# Substitutions in a nanobody against a peptidase A2 domain-containing protein

The starting design was a 113-residue nanobody that could not be placed with confidence on its target, a peptidase A2 domain-containing protein from candidate-phyla bacteria. Binding was never measured; all structures and outcomes here were computed predictions.

Target sequence: MQYAKFPFTSIGKTYLGTISRPYALIEIGSKHISYWIPAEAIVDTGADYTLFPRNYADLLNVNLNIECKPDTTLGVGGSETIYLCKNLVKIKIGQWQKIVPVGFLERNDVPLLLGRLGCLEVFRLLFNNQITYFDGEK

Starting nanobody: QVQLQESGGGLVQAGGSLRLSCAASGNTFSRRSYGWYRQAPGKEREFVAAIFLGGSTKYADSVKGRFTISRDNAKNTVYLQMNSLKPEDTAVYYCASDGGRYWGQGTQVTVSS

Co-folded model of the target and the binder:
Amino acid sequence: MQYAKFPFTSIGKTYLGTISRPYALIEIGSKHISYWIPAEAIVDTGADYTLFPRNYADLLNVNLNIECKPDTTLGVGGSETIYLCKNLVKIKIGQWQKIVPVGFLERNDVPLLLGRLGCLEVFRLLFNNQITYFDGEK
Amino acid sequence: QVQLQESGGGLVQAGGSLRLSCAASGNTFSRRSYGWYRQAPGKEREFVAAIFLGGSTKYADSVKGRFTISRDNAKNTVYLQMNSLKPEDTAVYYCASDGGRYWGQGTQVTVSS
Repeated sequence: MQYAKFPFTSIGKTYLGTISRPYALIEIGSKHISYWIPAEAIVDTGADYTLFPRNYADLLNVNLNIECKPDTTLGVGGSETIYLCKNLVKIKIGQWQKIVPVGFLERNDVPLLLGRLGCLEVFRLLFNNQITYFDGEK
Repeated sequence: QVQLQESGGGLVQAGGSLRLSCAASGNTFSRRSYGWYRQAPGKEREFVAAIFLGGSTKYADSVKGRFTISRDNAKNTVYLQMNSLKPEDTAVYYCASDGGRYWGQGTQVTVSS
């Protein structure tokens, strides 16, 4: 079953050529809100967790200090504090919908990332000809 | 930091139109997504419309076909064209960058029956 497919989004030219990113148009929610928020997220198989900029906690009405556990994550620029939340955040990718464990970063100057745990790793995920396919198991 | 300033709100009769503007400061306007949210008194803030980096747009079901989001990179401005307005559209409308990373102060839209 194919749940969704998304073409890459061109983000511009560099000295090395045109850069296109595997964005997915998703919907996010939580147990604390009654509606869905459309968002774009980078499909990032290098990320352990689905990662949100800090301000998404406000949009999803998630109290980081009460409902999440602080931890440390390592990125290209060094370590960062992350707030790990389970059983709170809902994600729709096409027809696929699940509660997904997520992390909220302390800063807002990062993109929303779809990571492996409880999310990307449950799909037959394919990059083909600058399209990302989200397929089900046989 | 990004600063967002909304304008264009006001009082309008049902069936009328308004165009909201959101002026963005900073030199990264073309690299950001923008959206509009609204909040009526005593209600949750709700998503209205978004325009993403690739030019894709998304709308809440309640406004599809009536509202149009657009952007002008030369003017660092995001617009929300609101047509066929209903009293239910009465709210404070907020411009947001990157799904709520930065927020404007809001502009009041009041639709009289």

Numbering runs sequentially along each chain, without an antibody scheme, and residues belong to the binder unless marked as the target's. Each trial was compared with the parent sequence, the best design up to that point.

## Trial 1: S56->T and D98->G

S56 in CDR2 and D98 in CDR3 had no assignable contacts in the unplaced starting design. With S56->T and D98->G, the binder was predicted to bind more tightly, and both substitutions were kept. T56 packed against target L25, and the G98 backbone hydrogen-bonded to target Y56. Threonine's extra methyl group may have suited the leucine, while glycine may have freed the loop to turn.

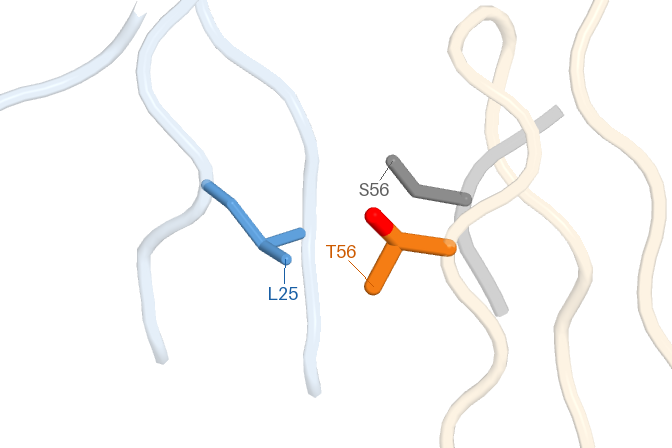
S56->T beside target L25, with the old side chain gray, the new one orange and target residues blue. Dashes in these pictures mark polar contacts in a single prediction; the text goes by what most predictions agree on, which may be fewer bonds.

## Trial 2: G54->N, G100->L and R101->E

G54 in CDR2 grazed target T9, and G100 in CDR3 grazed target N55. R101 lay against target P53, Y56, N108 and V110, hydrogen-bonding to the last two and N55. The variant showed better predicted binding and became the parent sequence.

L100 packed against target N55, Y56 and L59, with a backbone hydrogen bond to N55. E101 met target N108 and D109, while N54 remained peripheral. Leucine covering a hydrophobic patch was a plausible cause, though it was not tested alone.

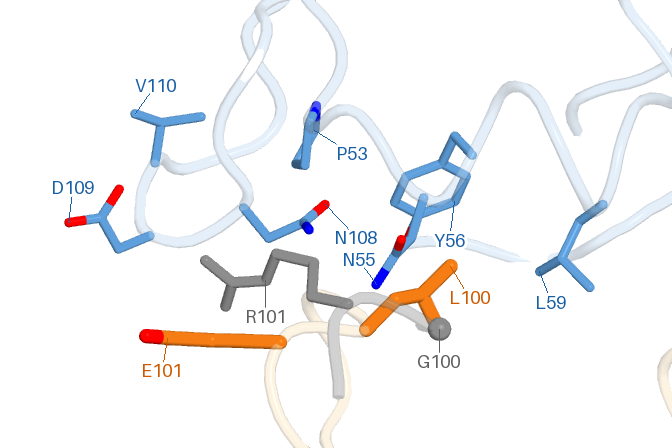
R101->E and G100->L with target P53, N55, Y56, L59 and N108 to V110.

## Trial 3: N54->G, G98->D and L100->P

N54 brushed target T9 and L25, G98 bonded to target Y56, and L100 covered target N55, Y56 and L59. The substitutions yielded a binder expected to grip less firmly than the parent sequence. P100 preserved leucine's contacts, but D98 found no stable partner, and framework R45 lost target Y35 and L59. Aspartate and proline may both have restricted the shape of CDR3.

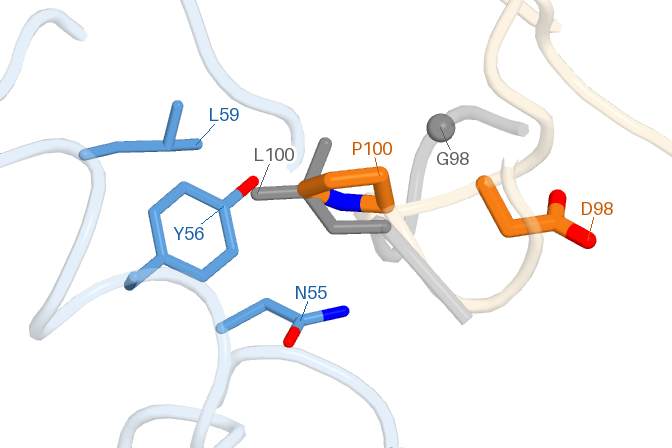
L100->P and G98->D with target N55, Y56 and L59.

## Trial 4: F52->L and G98->D

F52 in CDR2 rested on target L25, P38, A39 and E40, while G98 bonded to target Y56. The model indicated greatly impaired binding for this pair. L52 reached only target L25 and E40, and D98 lost the bond and grazed target E40. A smaller packing surface and neighboring negative charges could each have contributed.

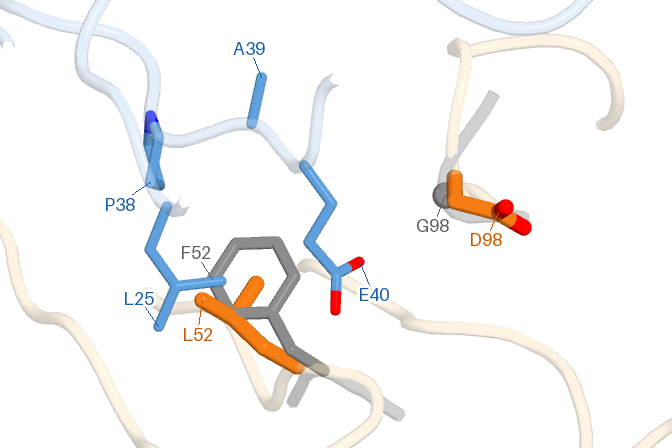
F52->L and G98->D with target L25, P38, A39 and E40.

## Trial 5: F52->V and L53->F

F52 covered target L25 and P38 to E40; L53 touched target T9, Y23 and E40, bonding to E40 through its backbone. Against the parent sequence, predicted binding was far weaker. The variant could not be placed reliably. Valine was perhaps too short to replace the ring, although crowding by F53 was also possible.

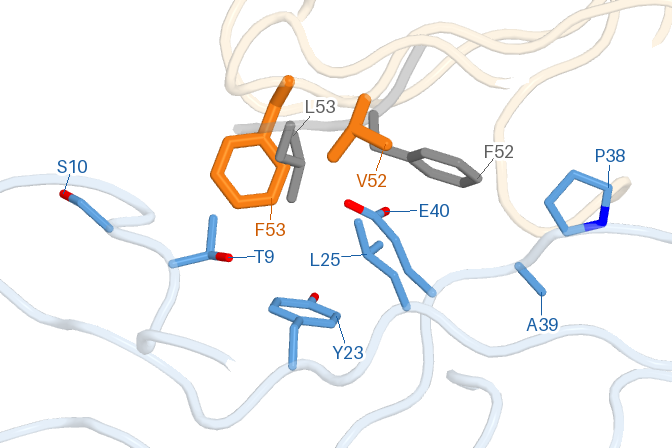
F52->V and L53->F, laid onto the earlier pose, near target T9, Y23, L25 and P38 to E40.

## Trial 6: G99->W and E101->A

In CDR3, G99 only skimmed target P53, Y56 and N108, while E101 lay against target N108 and D109. With G99->W and E101->A, the modelled binder appeared to bind more tightly, and both were carried forward.

W99 nestled among target Y23, I42, P111 and L112 and hydrogen-bonded to the target E40 backbone. A101 made little contact. Tryptophan probably suited this hydrophobic pocket because it combines a broad ring with an NH donor, though removing a charge near target D109 might also have helped.

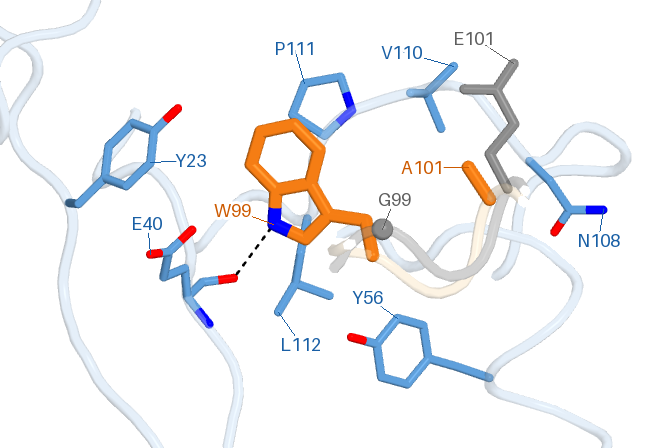
G99->W and E101->A with target Y23, E40, N108, P111 and L112.

## Trial 7: L53->Y and Y102->N

L53 packed against target T9 and made a backbone bond to target E40; Y102 in CDR3 brushed target D109. The variant showed much poorer predicted binding. The binder shifted, Y53 traded its contacts for target L25, and T56 lost its place on that leucine. N102 had no lasting partner. Tyrosine may have been too bulky at position 53.

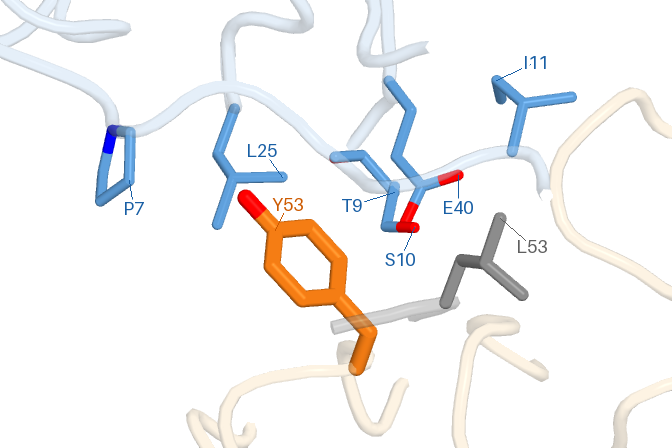
L53->Y with target P7, T9, S10, I11, L25 and E40.

## Trial 8: T28->N and A101->E

T28 in CDR1 had no consistent contact, and A101 grazed target N108. The substitutions yielded a binder expected to grip about as firmly, so the parent sequence stayed. N28 remained unengaged, while E101 regained target N108 and D109. Restoring glutamate at no evident cost suggested that W99 had supplied the gain in trial 6.

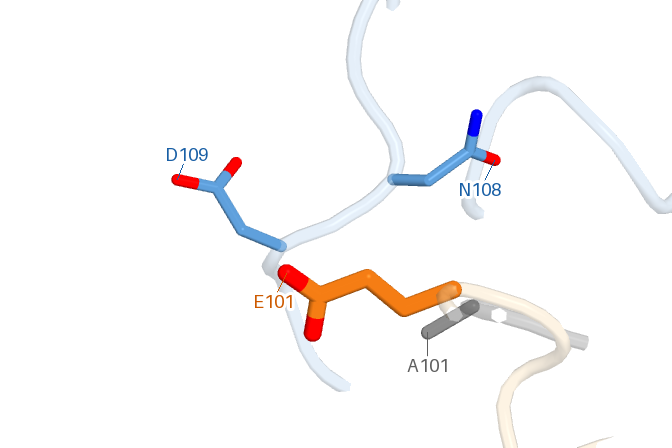
A101->E beside target N108 and D109.

## Trial 9: W99->L and A101->R

W99 filled the pocket of target Y23, I42, P111 and L112, and A101 skimmed target N108. The model indicated severely impaired binding. L99 packed only against target A39. R101 reached target P53, V110 and P111 and added hydrogen bonds, but these apparently could not make up for losing the ring and its bond to target E40.

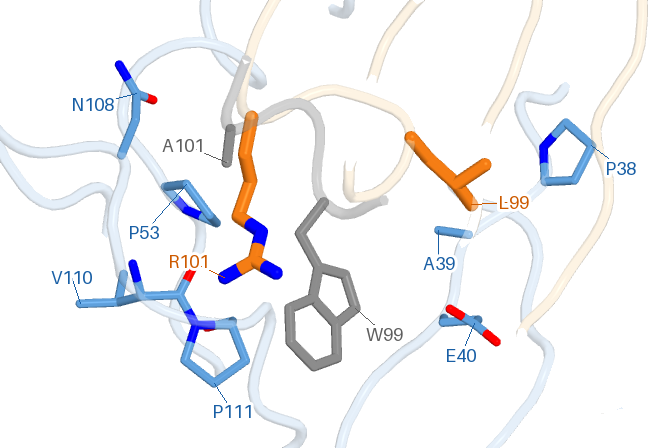
W99->L and A101->R, with the old binder laid onto the new pose, near target A39, E40, P53, V110 and P111.

## Trial 10: T28->N, T57->L and A101->E

Neither T28 nor CDR2's T57 engaged the target, and A101 lightly touched target N108. Against the parent sequence, predicted binding was roughly equivalent, and nothing was kept. N28 and L57 stayed out of contact. E101 met target N108 and D109, close to the latter's like charge, so added packing may have offset some repulsion.

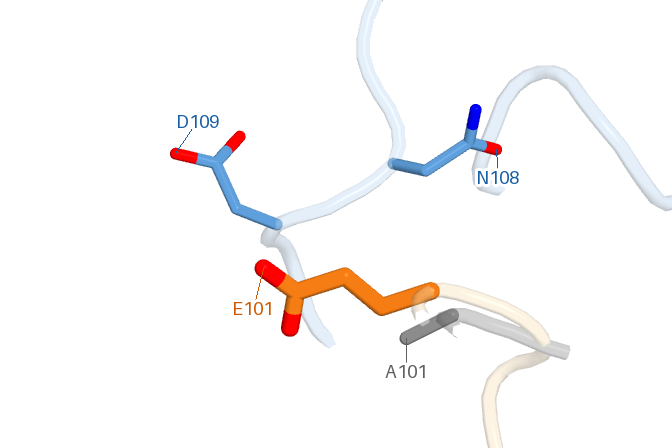
A101->E with target N108 and D109.

## Trial 11: W99->H and L100->F

W99 occupied its pocket, and L100 covered target N55, Y56 and L59. With both substitutions, the binder was predicted to bind far less tightly. H99 retained target Y23 and P111 but lost I42, L112 and the E40 bond. F100 made only glancing contacts. Histidine was probably too small, and phenylalanine may have fitted less well than branched leucine.

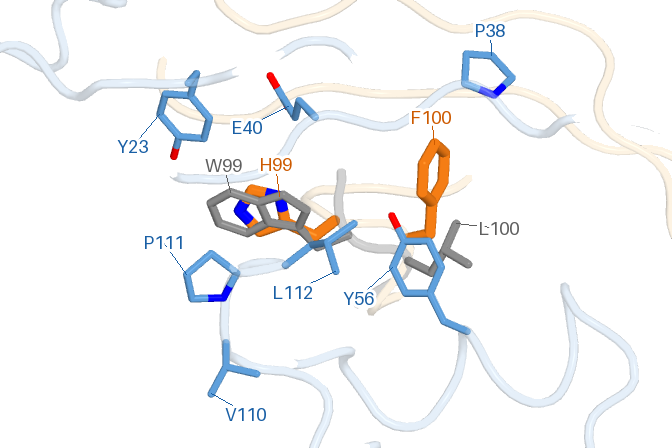
W99->H and L100->F with target Y23, P38, E40, Y56, P111 and L112.

## Trial 12: S33->H and L100->K

S33 in CDR1 hydrogen-bonded to target E40, and L100 lay on target N55, Y56 and L59. The variant showed far poorer computed binding. No dependable pose emerged, so contacts could not explain the loss. Histidine may have crowded target E40, or lysine may have brought a charge onto a hydrophobic surface.

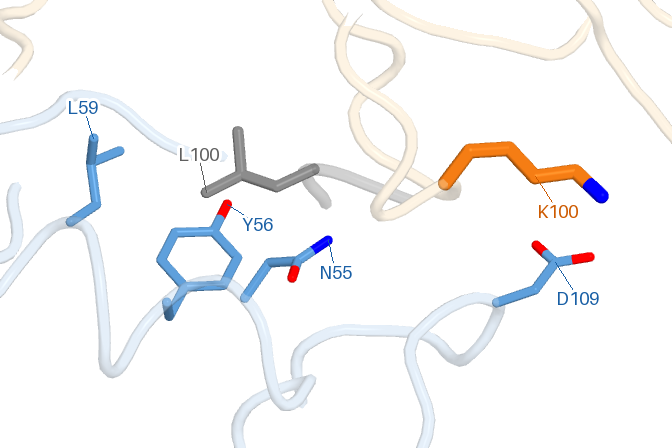
L100->K, laid onto the earlier pose, near target N55, Y56, L59 and D109.

## Trial 13: S33->A and F52->Y

S33 bonded to target E40, which F52 also touched along with target L25, P38 and A39. The substitutions yielded a binder expected to grip much less firmly. Its placement was uncertain. Alanine removed a bonding hydroxyl and tyrosine added one to a packed ring, and either could have unsettled the site.

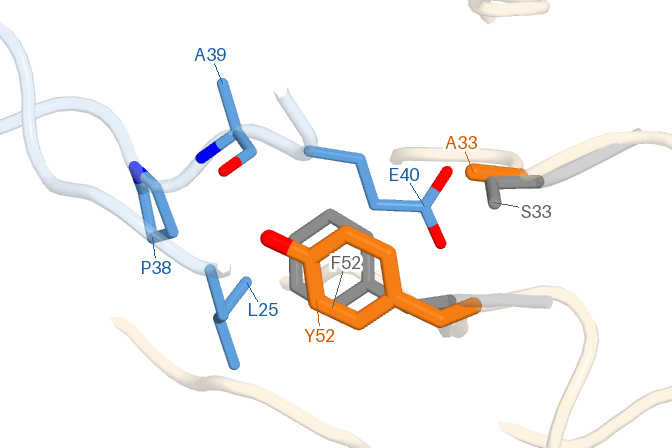
F52->Y and S33->A, laid onto the earlier pose, near target L25, P38, A39 and E40.

## Trial 14: S33->G and F52->Y

These substitutions again altered the serine bonded to target E40 and the ring packed beside it. The model indicated greatly impaired binding. Y52 kept all of phenylalanine's partners and added bonds to the backbone of target P38 and A39, whereas G33 scarcely reached target E40. This pointed toward the lost serine bond, without clearing tyrosine.

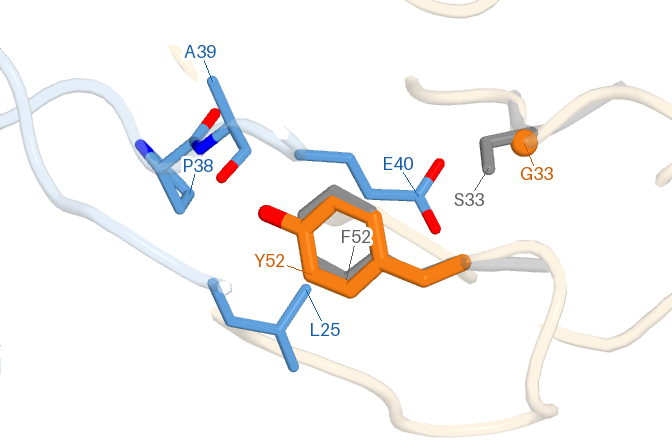
F52->Y and S33->G with target L25, P38, A39 and E40.

## Trial 15: W99->N and A101->R

W99 held the hydrophobic pocket, and A101 brushed target N108. Against the parent sequence, predicted binding was weaker. N99 gave up the pocket and bonded to the target N108 backbone, while R101 met target N108 and D109. The loss was milder than in trial 9, which differed only in having L99, so hydrophobicity alone seemed not to explain tryptophan's value.

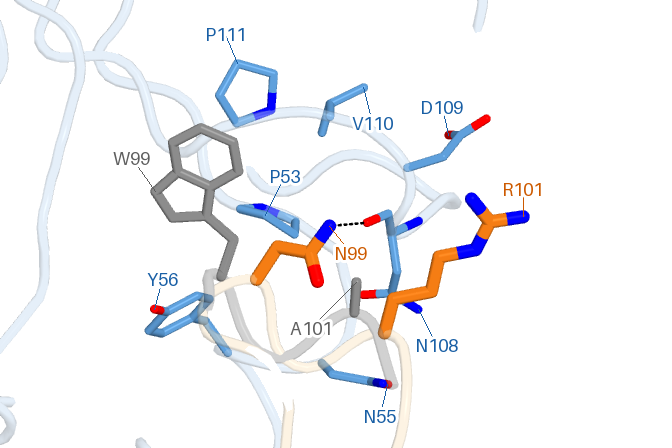
W99->N and A101->R with target P53, N55, Y56 and N108 to P111.

## Trial 16: R32->H, F52->W and L53->H

R32 in CDR1 had no stable partner, F52 covered target L25 and P38 to E40, and L53 engaged target T9 and E40. With all three substitutions, the binder was predicted to bind much less tightly. W52 and H53 gained packing and hydrogen bonds, but the binder moved: framework Y37 and R45 lost target L59, and F47 lost target P38. The larger rings may have won local contacts at the expense of the overall fit.

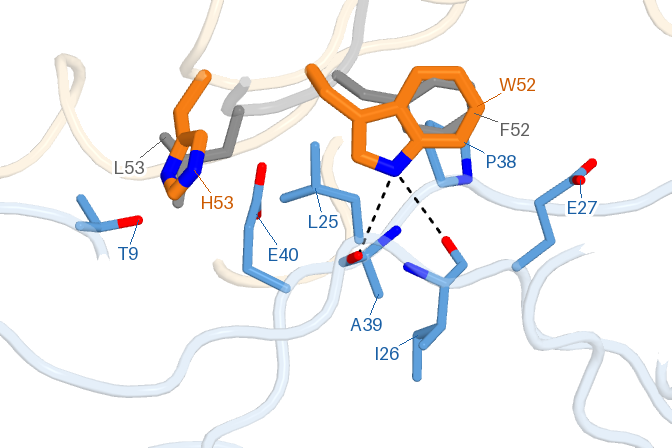
F52->W and L53->H, with the old binder laid onto the new pose, near target T9, L25 to E27 and P38 to E40.

## Trial 17: S33->N and N54->Y

S33 bonded to target E40, and N54 grazed target T9. The variant showed much poorer predicted binding. N33 kept the bond, Y54 skimmed target F8 to S10, and W99 lost target I42. These modest changes did not explain so large a drop, though position 33 may have needed small size as well as a donor.

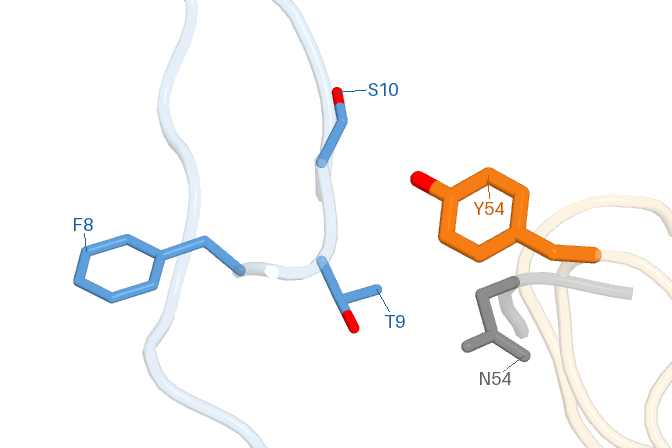
N54->Y beside target F8, T9 and S10.

## Trial 18: N54->Y, W99->H and A101->L

N54 and A101 brushed target T9 and N108 respectively, while W99 filled its pocket. Against the parent sequence, computed binding was far weaker. The variant had no reliable placement. Losing tryptophan was a likely contributor, but Y54 had also accompanied a large loss, and the effects could not be separated.

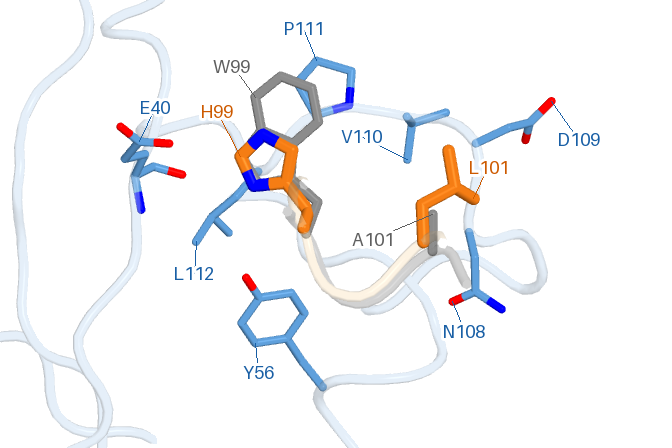
W99->H and A101->L with target E40, Y56 and N108 to L112.

## The resulting design and the target's preferences

The best design came from trial 6 and was predicted to bind far better than the start. It carried G54->N, S56->T, D98->G, G99->W, G100->L and R101->A.

Final sequence: QVQLQESGGGLVQAGGSLRLSCAASGNTFSRRSYGWYRQAPGKEREFVAAIFLNGTTKYADSVKGRFTISRDNAKNTVYLQMNSLKPEDTAVYYCASGWLAYWGQGTQVTVSS

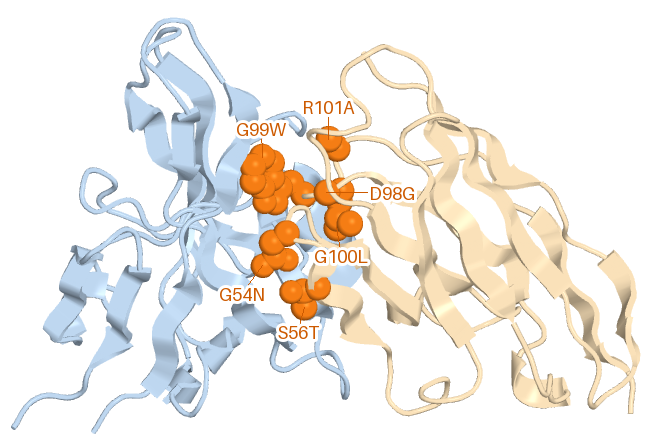
The whole final complex, with the target pale blue, the binder pale orange and side chains that differ from the start as orange spheres.

The predictions favored two CDR3 anchors: tryptophan at 99, filling the pocket of target Y23, I42, P111 and L112 while bonding to the E40 backbone, and leucine at 100, lying on the target helix at N55, Y56 and L59. On the target's strands, they favored a small hydrogen-bonding serine at 33 for target E40, phenylalanine at 52 over target L25 and P38 to E40, and leucine at 53 against target T9. T56, K58 and framework Y37, R45 and F47 completed the interface.

Positions 28 and 57 tolerated the substitutions tried, and 101 accepted alanine or glutamate. Although substitutions always came in groups, the predictions argued against smaller residues at 99, replacing S33, F52 or L100, aspartate at 98, and rings at 53 or 54. They favored keeping the anchors and framework seated together over adding local contacts.